A minibinder for an archaeal CYTH domain

The target is a CYTH domain-containing protein from a Thorarchaeota archaeon: MAKEIERKFLIKNDTWRKSALLKKVNIKQAYISKNVLHQVRVRVMDSEATLTIKGPRTGPKGLTRDEFEYTIPIKDGVELTKMSVSPVISKTRYYVRDAIQQVWEVDVYKGINRGLVVAEIELADEKQGVKKPAWIGKEVTHDKRYTNTYIAEHKVPKR

The starting binder has 91 residues: MSLKNVKLTEKEFEILAEAIKELLQKKLKDKGVNVDVDEMKVFVSKYEGGDYDPDIESDNEEIYDKAEKILENLSMEEVKELFEYAKRKRQ

Modelled complex:
């Protein structure tokens, strides 16, 4: 079990691609069950699969979620994606390092939201400040349209 | 001079991306797919380990899928020519 603390942003422009690339992962992501209290998610990442259960957002700024994540056999991951209650998300996640050594997870979506790019940054503490590179746009941390569960089923503003 | 040890300036990255785009447009045209100037963008990222990662963006899924396959199948000779072009074109 771990706590996930993150902030989420849209991208102002494509200069994030000039940042140092640490890692690039192709992701197929399916929700087996989802409601306001819990999400059950499977993720196939190249040759690895995980099963994740996430609780509701908590904490002073609503940034924290309980997360239980388990590595599962890749064959089970692939089969579990077929049980998705919504369309499967396809995206590429880039791990990039900015000039002050912050690591960003930049997700480039495919499918119905092709053109959408969302940057996330993990925080050690909800009070941790974030220095925003010039390519970071509007913060969407609390905008439900930019949750993966919503993105799976709806076109969202890509701006 | 080794490809792993090639350091490209920001301008040379842009030249490389454009050269890749032009090569992909030519190969797509040879397959009967015409790509308008703004239908496809090519970007190049650099891994911290020194390798380069080209990426394609297009709102047209057919163009994207076909261009990705072409990119994955470029020969080492073609890759070397693209890098050499980018370095020399800056001068």

The site on the target includes a helical stretch bearing Asp14, Arg17 and Lys18, a strand running from Ala20 to Lys24, and nearby Tyr94 and Arg97. The binder meets it mainly with two strands. All structures and binding effects here come from models, not experiments. Mutations are always in the binder, and each mutant is compared with the parent sequence, the best design up to that point.

The first mutant combines Tyr47Leu, Glu48Trp and Glu57Ala. Tyr47 lies against target Leu21 and Leu22. Glu48 touches target Ala20 and Leu22, makes a backbone hydrogen bond with Leu21 and pairs with Arg97, while Glu57 pairs with target Arg17. Computed binding goes down sharply. The mutant cannot be placed reliably, and the removal of acidic partners for the arginines may contribute.

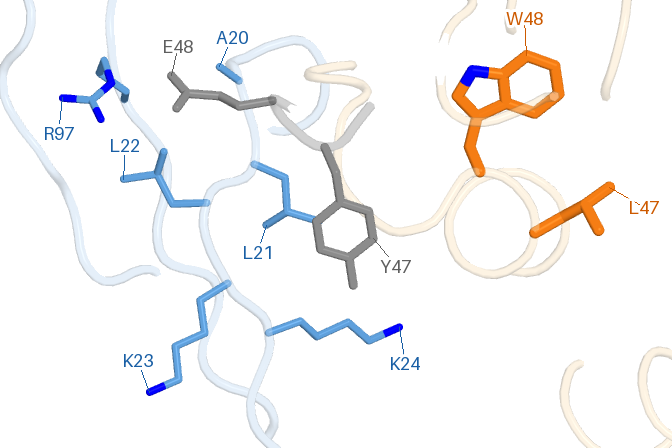
Glu48Trp and Tyr47Leu, laid onto the parent's pose near target Leu21, Leu22 and Arg97, with old side chains gray, new ones orange and target residues blue. Here and below, any dashes link polar atoms that lie close in one sampled model; only those that persist from model to model count as bonds in the text.

Glu57Leu alone replaces the binder's salt-bridge partner for target Arg17 on the second strand. It is predicted to diminish binding, and the pose becomes uncertain. The lost charge may matter in this parent, although that does not establish a general need for an acid here.

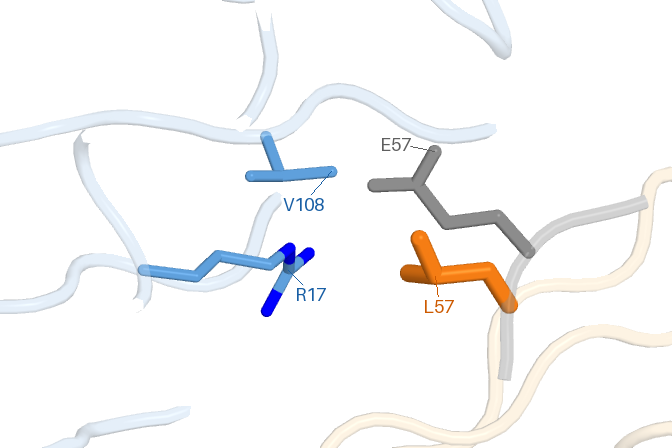
Glu57Leu beside target Arg17 and Val108.

Glu48Pro alters the loop residue that bonds to the backbone of target Leu21 and pairs with Arg97. The mutation is predicted to be severely damaging, and no dependable complex emerges. Proline has neither a carboxylate nor a backbone NH, so it could upset both interactions.

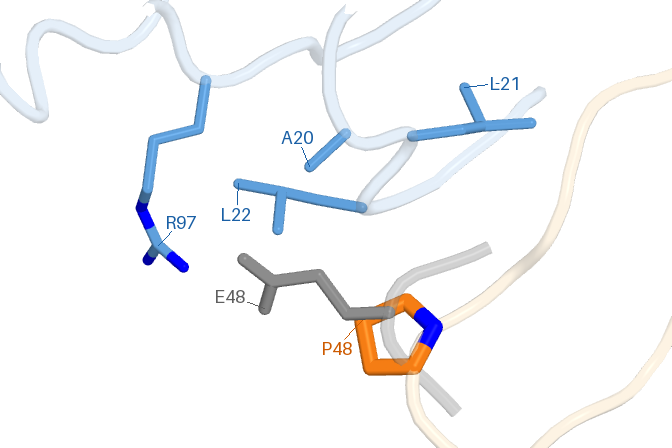
Glu48Pro near target Ala20, Leu21, Leu22 and Arg97.

Val44Trp and Lys46Leu fall in the binder's first strand. Val44 has no lasting target contact, and Lys46 bonds backbone to backbone with target Leu21. Computed binding drops steeply, leaving the placement unresolved. Leucine could make the same backbone bond, so the contacts offer no explanation.

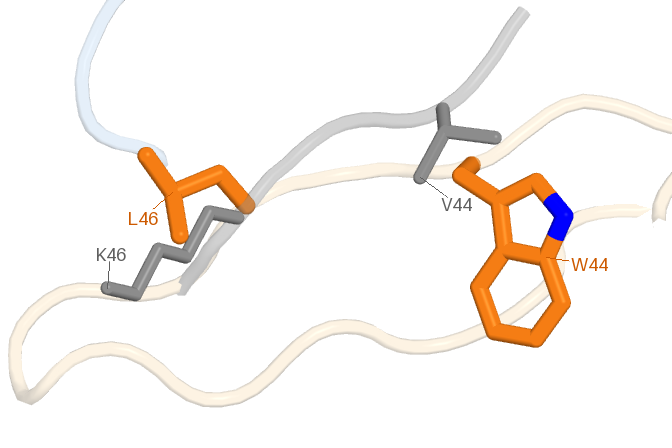
Lys46Leu and Val44Trp, with no target residue close enough to show.

Pro54Leu changes a second-strand residue that only grazes target Lys24. It is predicted to boost binding and joins the parent sequence. Leucine also just grazes Lys24, but binder Lys41 gains a salt bridge with target Asp14. Removing proline may let the strand adopt a more regular shape.

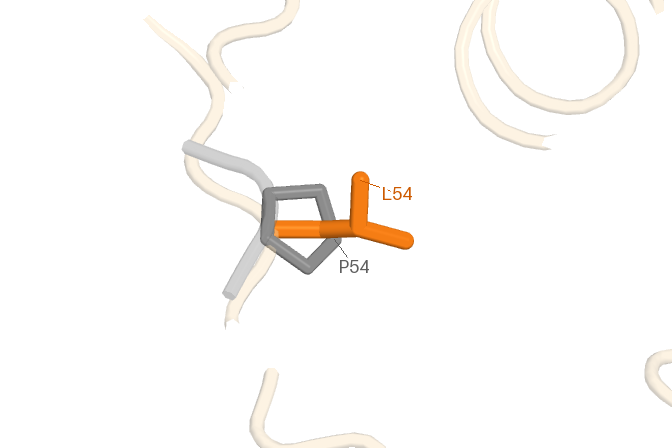
Pro54Leu, with no target residue within drawing distance.

Glu14Asp, Lys46Glu and Glu48Asp come next. Binder Glu14 brushes target Lys18, Lys46 and Glu48 bond to the backbone of target Leu21, and Glu48 also reaches Ala20, Leu22 and Arg97. Computed binding goes down. The backbone bonds and the Arg97 bridge survive, and binder Asp14 and Glu10 pair with target Lys18, but the shorter Asp48 misses Ala20. That small loss does not clearly account for the result.

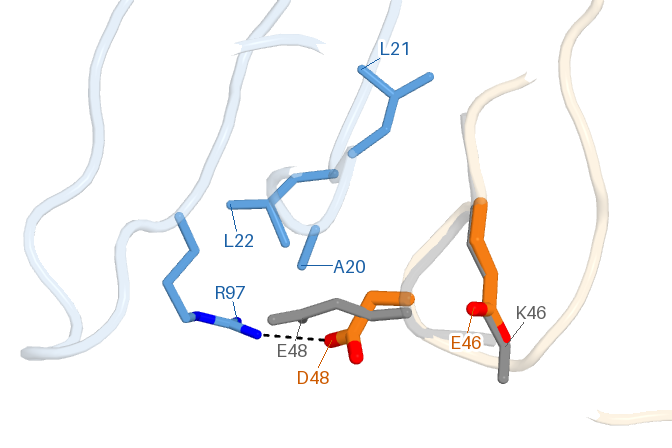
Glu48Asp and Lys46Glu near target Ala20, Leu21, Leu22 and Arg97.

Lys4Arg, Tyr47Phe and Glu48Trp alter a residue with no stable target contact, a ring against target Leu21, and the partner of target Arg97. Together they are predicted to diminish binding greatly, and the pose is unreliable. Glu48Trp, shared with the first mutant, is a plausible cause because the other changes are conservative.

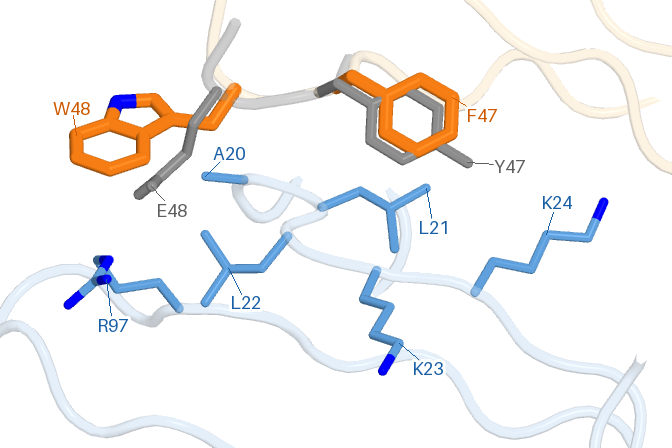
Glu48Trp and Tyr47Phe beside target Ala20 to Lys24 and Arg97.

Val42Ala accompanies Tyr64Trp. Val42 makes no regular target contact, whereas Tyr64, in the binder's second helix, rests against target Arg114. The pair is predicted to be highly advantageous, and both mutations are carried forward. Trp64 spreads across target Val108, Lys110 and Arg114. Binder Asp59 gains a backbone hydrogen bond to Arg114, Glu61 a salt bridge with it, and Glu10 a bridge with target Lys18. The larger ring probably suits valine and the hydrocarbon stems of lysine and arginine, though Ala42, still out of contact, may help indirectly.

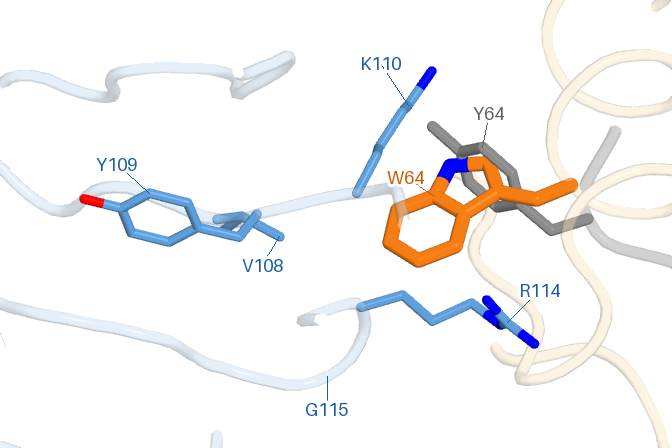
Tyr64Trp among target Val108, Lys110 and Arg114.

Phe43Ile, Asp53Ala and Asp55Glu span both strands. Phe43 covers target Asp14 and Arg17, and Asp53 touches target Leu21 and pairs with Lys24. Asp55 bridges to target Arg17 and Lys24 and hydrogen-bonds to Tyr94. Computed binding falls markedly. Ile43 keeps only Arg17, Ala53 hardly reaches Leu21, and Glu55 retains the Tyr94 bond without its salt bridges. This basic patch seems to need carboxylates at the proper reach.

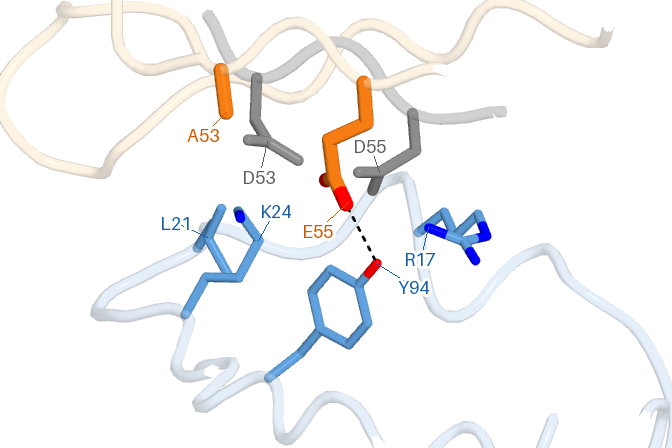
Asp55Glu and Asp53Ala near target Arg17, Leu21, Lys24 and Tyr94.

Phe43Trp and Asp55Leu again change the ring over target Asp14 and Arg17 and the acid linking Arg17, Lys24 and Tyr94. They are predicted to be strongly damaging. Trp43 touches Arg17 and Tyr94, Leu55 merely leans on Lys24, and binder Ser45 loses its hydrogen bond to the Arg17 backbone. The added nonpolar contact apparently cannot replace the polar network.

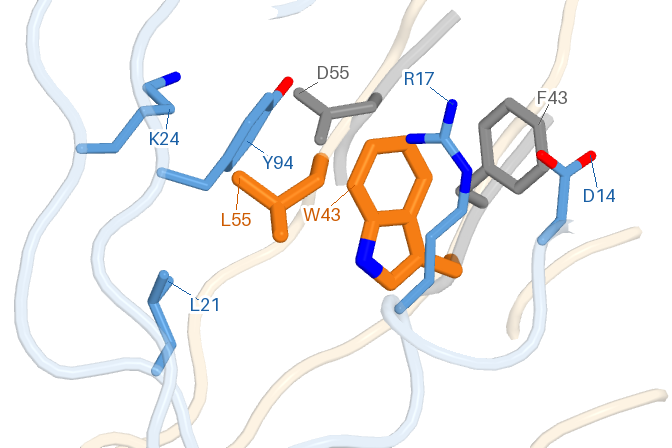
Asp55Leu and Phe43Trp near target Asp14, Arg17, Lys24 and Tyr94.

Ser58Asp puts a charge on a loop residue at the fringe of target Arg114. Computed binding goes down by a wide margin. Asp58 makes a backbone hydrogen bond to Arg114 and binder Asp59 gains a salt bridge with it, but Trp64 loses target Val108. The new bonds may come at the expense of the tryptophan's fit.

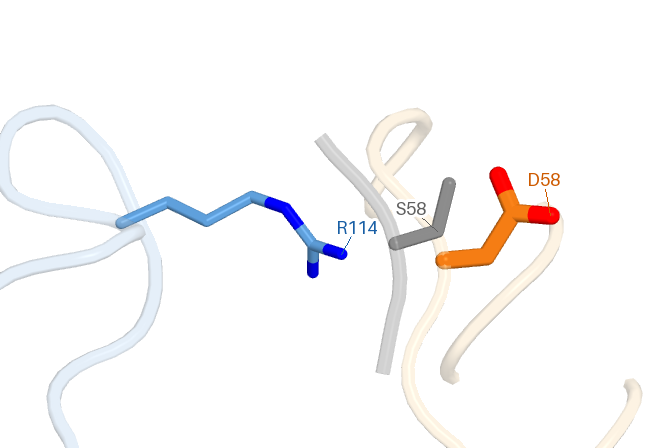
Ser58Asp beside target Arg114.

Val37Pro affects a loop residue with no persistent target contact. It is predicted to be tolerated, with essentially no change, and the parent sequence stays. Proline likewise stays out of the interface, which probably explains the indifference.

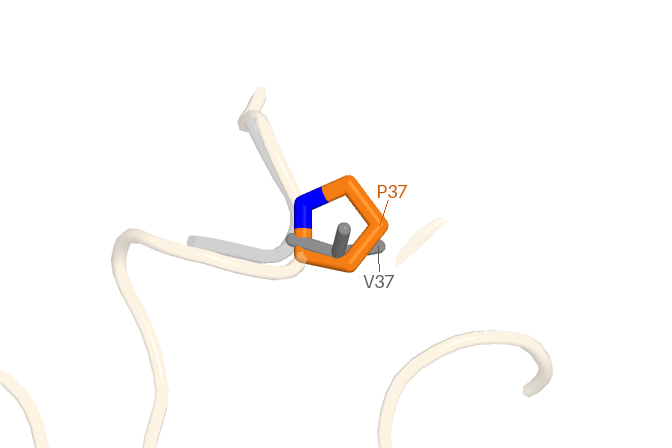
Val37Pro, with no target residue near enough to appear.

Ser45Glu and Trp64Met replace the serine bonded to the backbone of target Arg17 and the ring over target Val108, Lys110 and Arg114. The mutant is predicted to diminish binding substantially. Glu45 pairs with Arg17, but Met64 reaches only Arg114, and binder Asp53 loses its close fit against target Leu21 and Lys24. The shrunken contact at position 64 is a likely contributor.

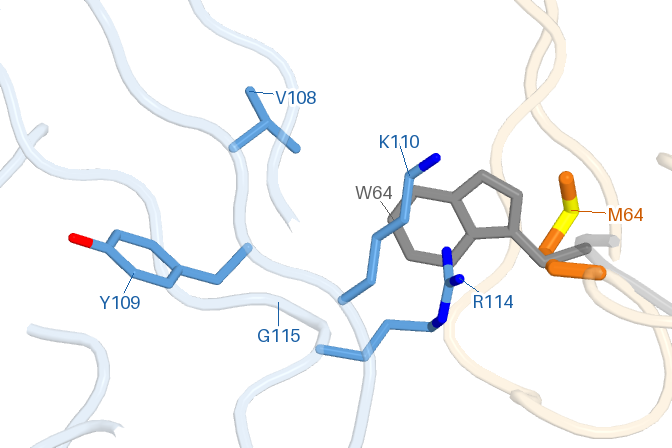
Trp64Met near target Val108, Lys110 and Arg114.

Asp53Tyr and Asp55Met exchange the acids that pair with target Lys24 and, in the case of Asp55, engage Arg17 and Tyr94. A large fall in computed binding follows. Tyr53 finds no lasting partner, and Met55 only rests on Lys24. Binder Phe43 and Glu57 pick up target Tyr94, but this seems a poor trade for the salt bridges.

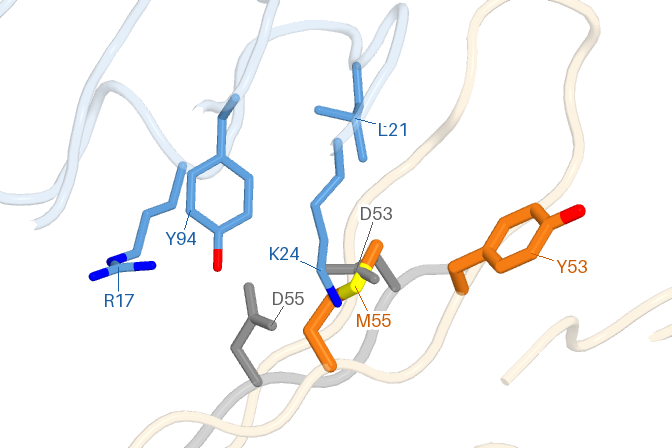
Asp55Met and Asp53Tyr near target Arg17, Leu21, Lys24 and Tyr94.

Tyr47Gly is combined with Leu54Phe and Asn60Ser. Tyr47 covers target Leu21 and Leu22, while Leu54 and Asn60 skim target Lys24 and Arg114, respectively. The combination is predicted to be very damaging. Phe54 and Ser60 remain marginal, and Gly47 scarcely meets Leu21. Uncovering the leucines is the likeliest cause, and glycine may also loosen the strand.

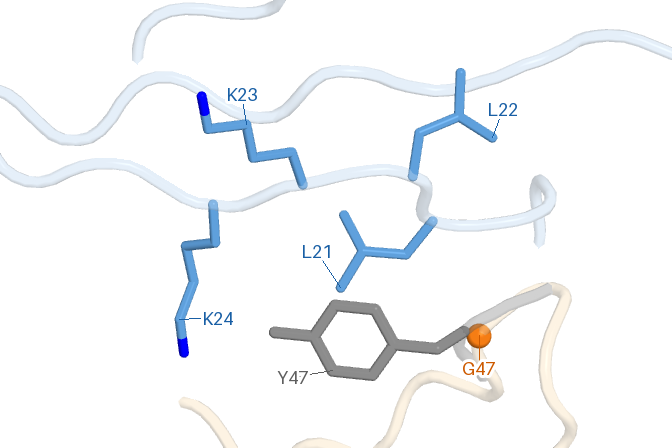
Tyr47Gly beside target Leu21 to Lys24.

Asp30Glu, Ser45Met and Ala67Gly change two helical residues outside the interface and the serine bonded to the backbone of target Arg17. Computed binding goes up, and all three enter the parent sequence. Met45 nestles among target Trp16, Arg17, Leu21 and Tyr94, although binder Glu57 now lies near the like-charged target Asp14. Filling this largely nonpolar hollow probably drives the gain, but the mutation is not tested alone.

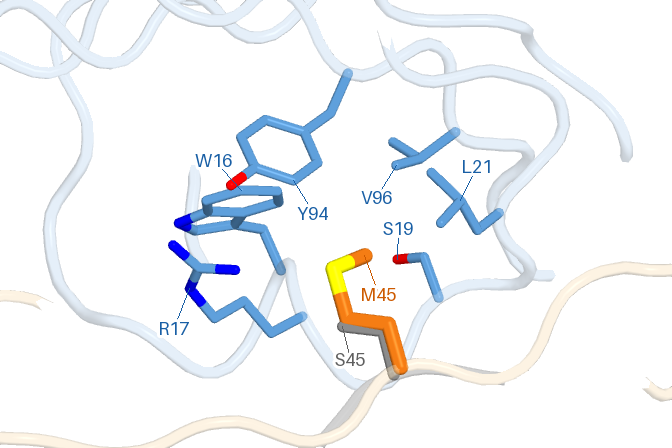
Ser45Met among target Trp16, Arg17, Leu21 and Tyr94.

Tyr47Met, Ser58Gln and Asp59Trp replace the ring on target Leu21 and Leu22, a serine just reaching target Arg114, and the acid that makes a backbone hydrogen bond to that arginine. They are predicted to diminish binding severely. With no trustworthy pose, either the lost ring or the bulkier loop could be responsible.

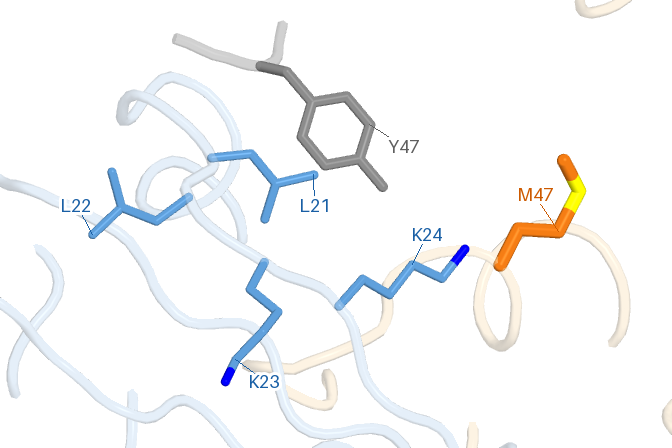
Tyr47Met, laid onto the parent's pose beside target Leu21 to Lys24.

Gly49Asp, Glu57Phe and Asp59Glu involve a loop residue without regular target contact, the acid paired with target Arg17 near Asp14, and the backbone partner of target Arg114. Computed binding is about unchanged, so the parent sequence is retained. Glu59 preserves the backbone bond, and Phe57 touches target Gly115. That contact and relief from the repulsion with Asp14 may offset the lost bridge, suggesting that the value of Glu57 depends on context.

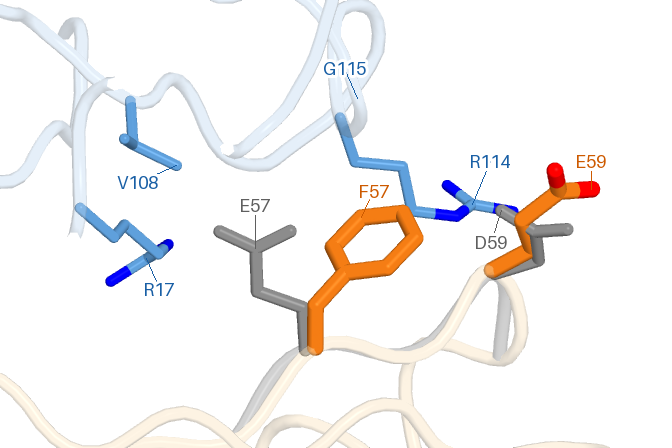
Glu57Phe and Asp59Glu near target Arg17, Val108, Arg114 and Gly115.

The best design carries Asp30Glu, Val42Ala, Ser45Met, Pro54Leu, Tyr64Trp and Ala67Gly. It has a confidently modelled interface and is predicted to bind far better than the starting binder: MSLKNVKLTEKEFEILAEAIKELLQKKLKEKGVNVDVDEMKAFVMKYEGGDYDLDIESDNEEIWDKGEKILENLSMEEVKELFEYAKRKRQ

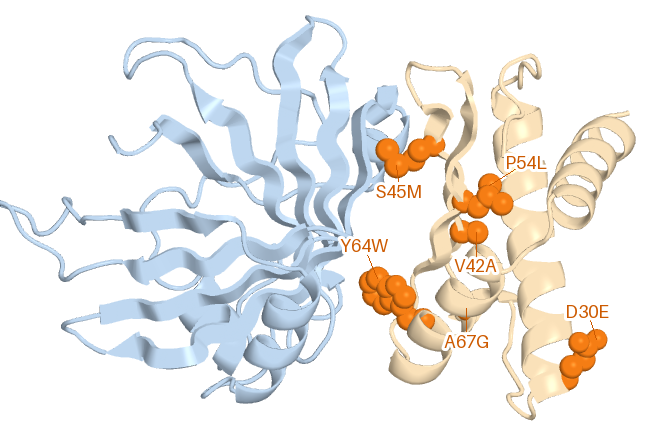
The final complex, with the target pale blue, the binder pale orange and the mutated side chains as orange spheres.

The predictions favor a binder that pairs its backbone with target Leu21 through positions 46 and 48 and surrounds that edge with well-fitted nonpolar groups. These are Phe43 over target Asp14 and Arg17, Met45 in the hollow by Trp16 and Tyr94, Tyr47 on Leu21 and Leu22, and Trp64 across Val108, Lys110 and Arg114. They also favor acids facing the target's basic residues, especially Glu48 for Arg97 and the short Asp53 and Asp55 for Lys24 and Arg17. In the final model, binder Glu10, Glu61, Asp65 and Glu68 extend this pattern to target Lys18, Arg114 and Lys110, while binder Lys41 meets target Asp14.

The predictions disfavor proline at binder positions 48 and 54 and aspartate at 58. Mutants that replace Tyr47, Glu48 or the strand aspartates, or that shrink Trp64, also lose computed binding, though most carry several mutations. An extra salt bridge appears to be worth little if it disturbs the surrounding fit.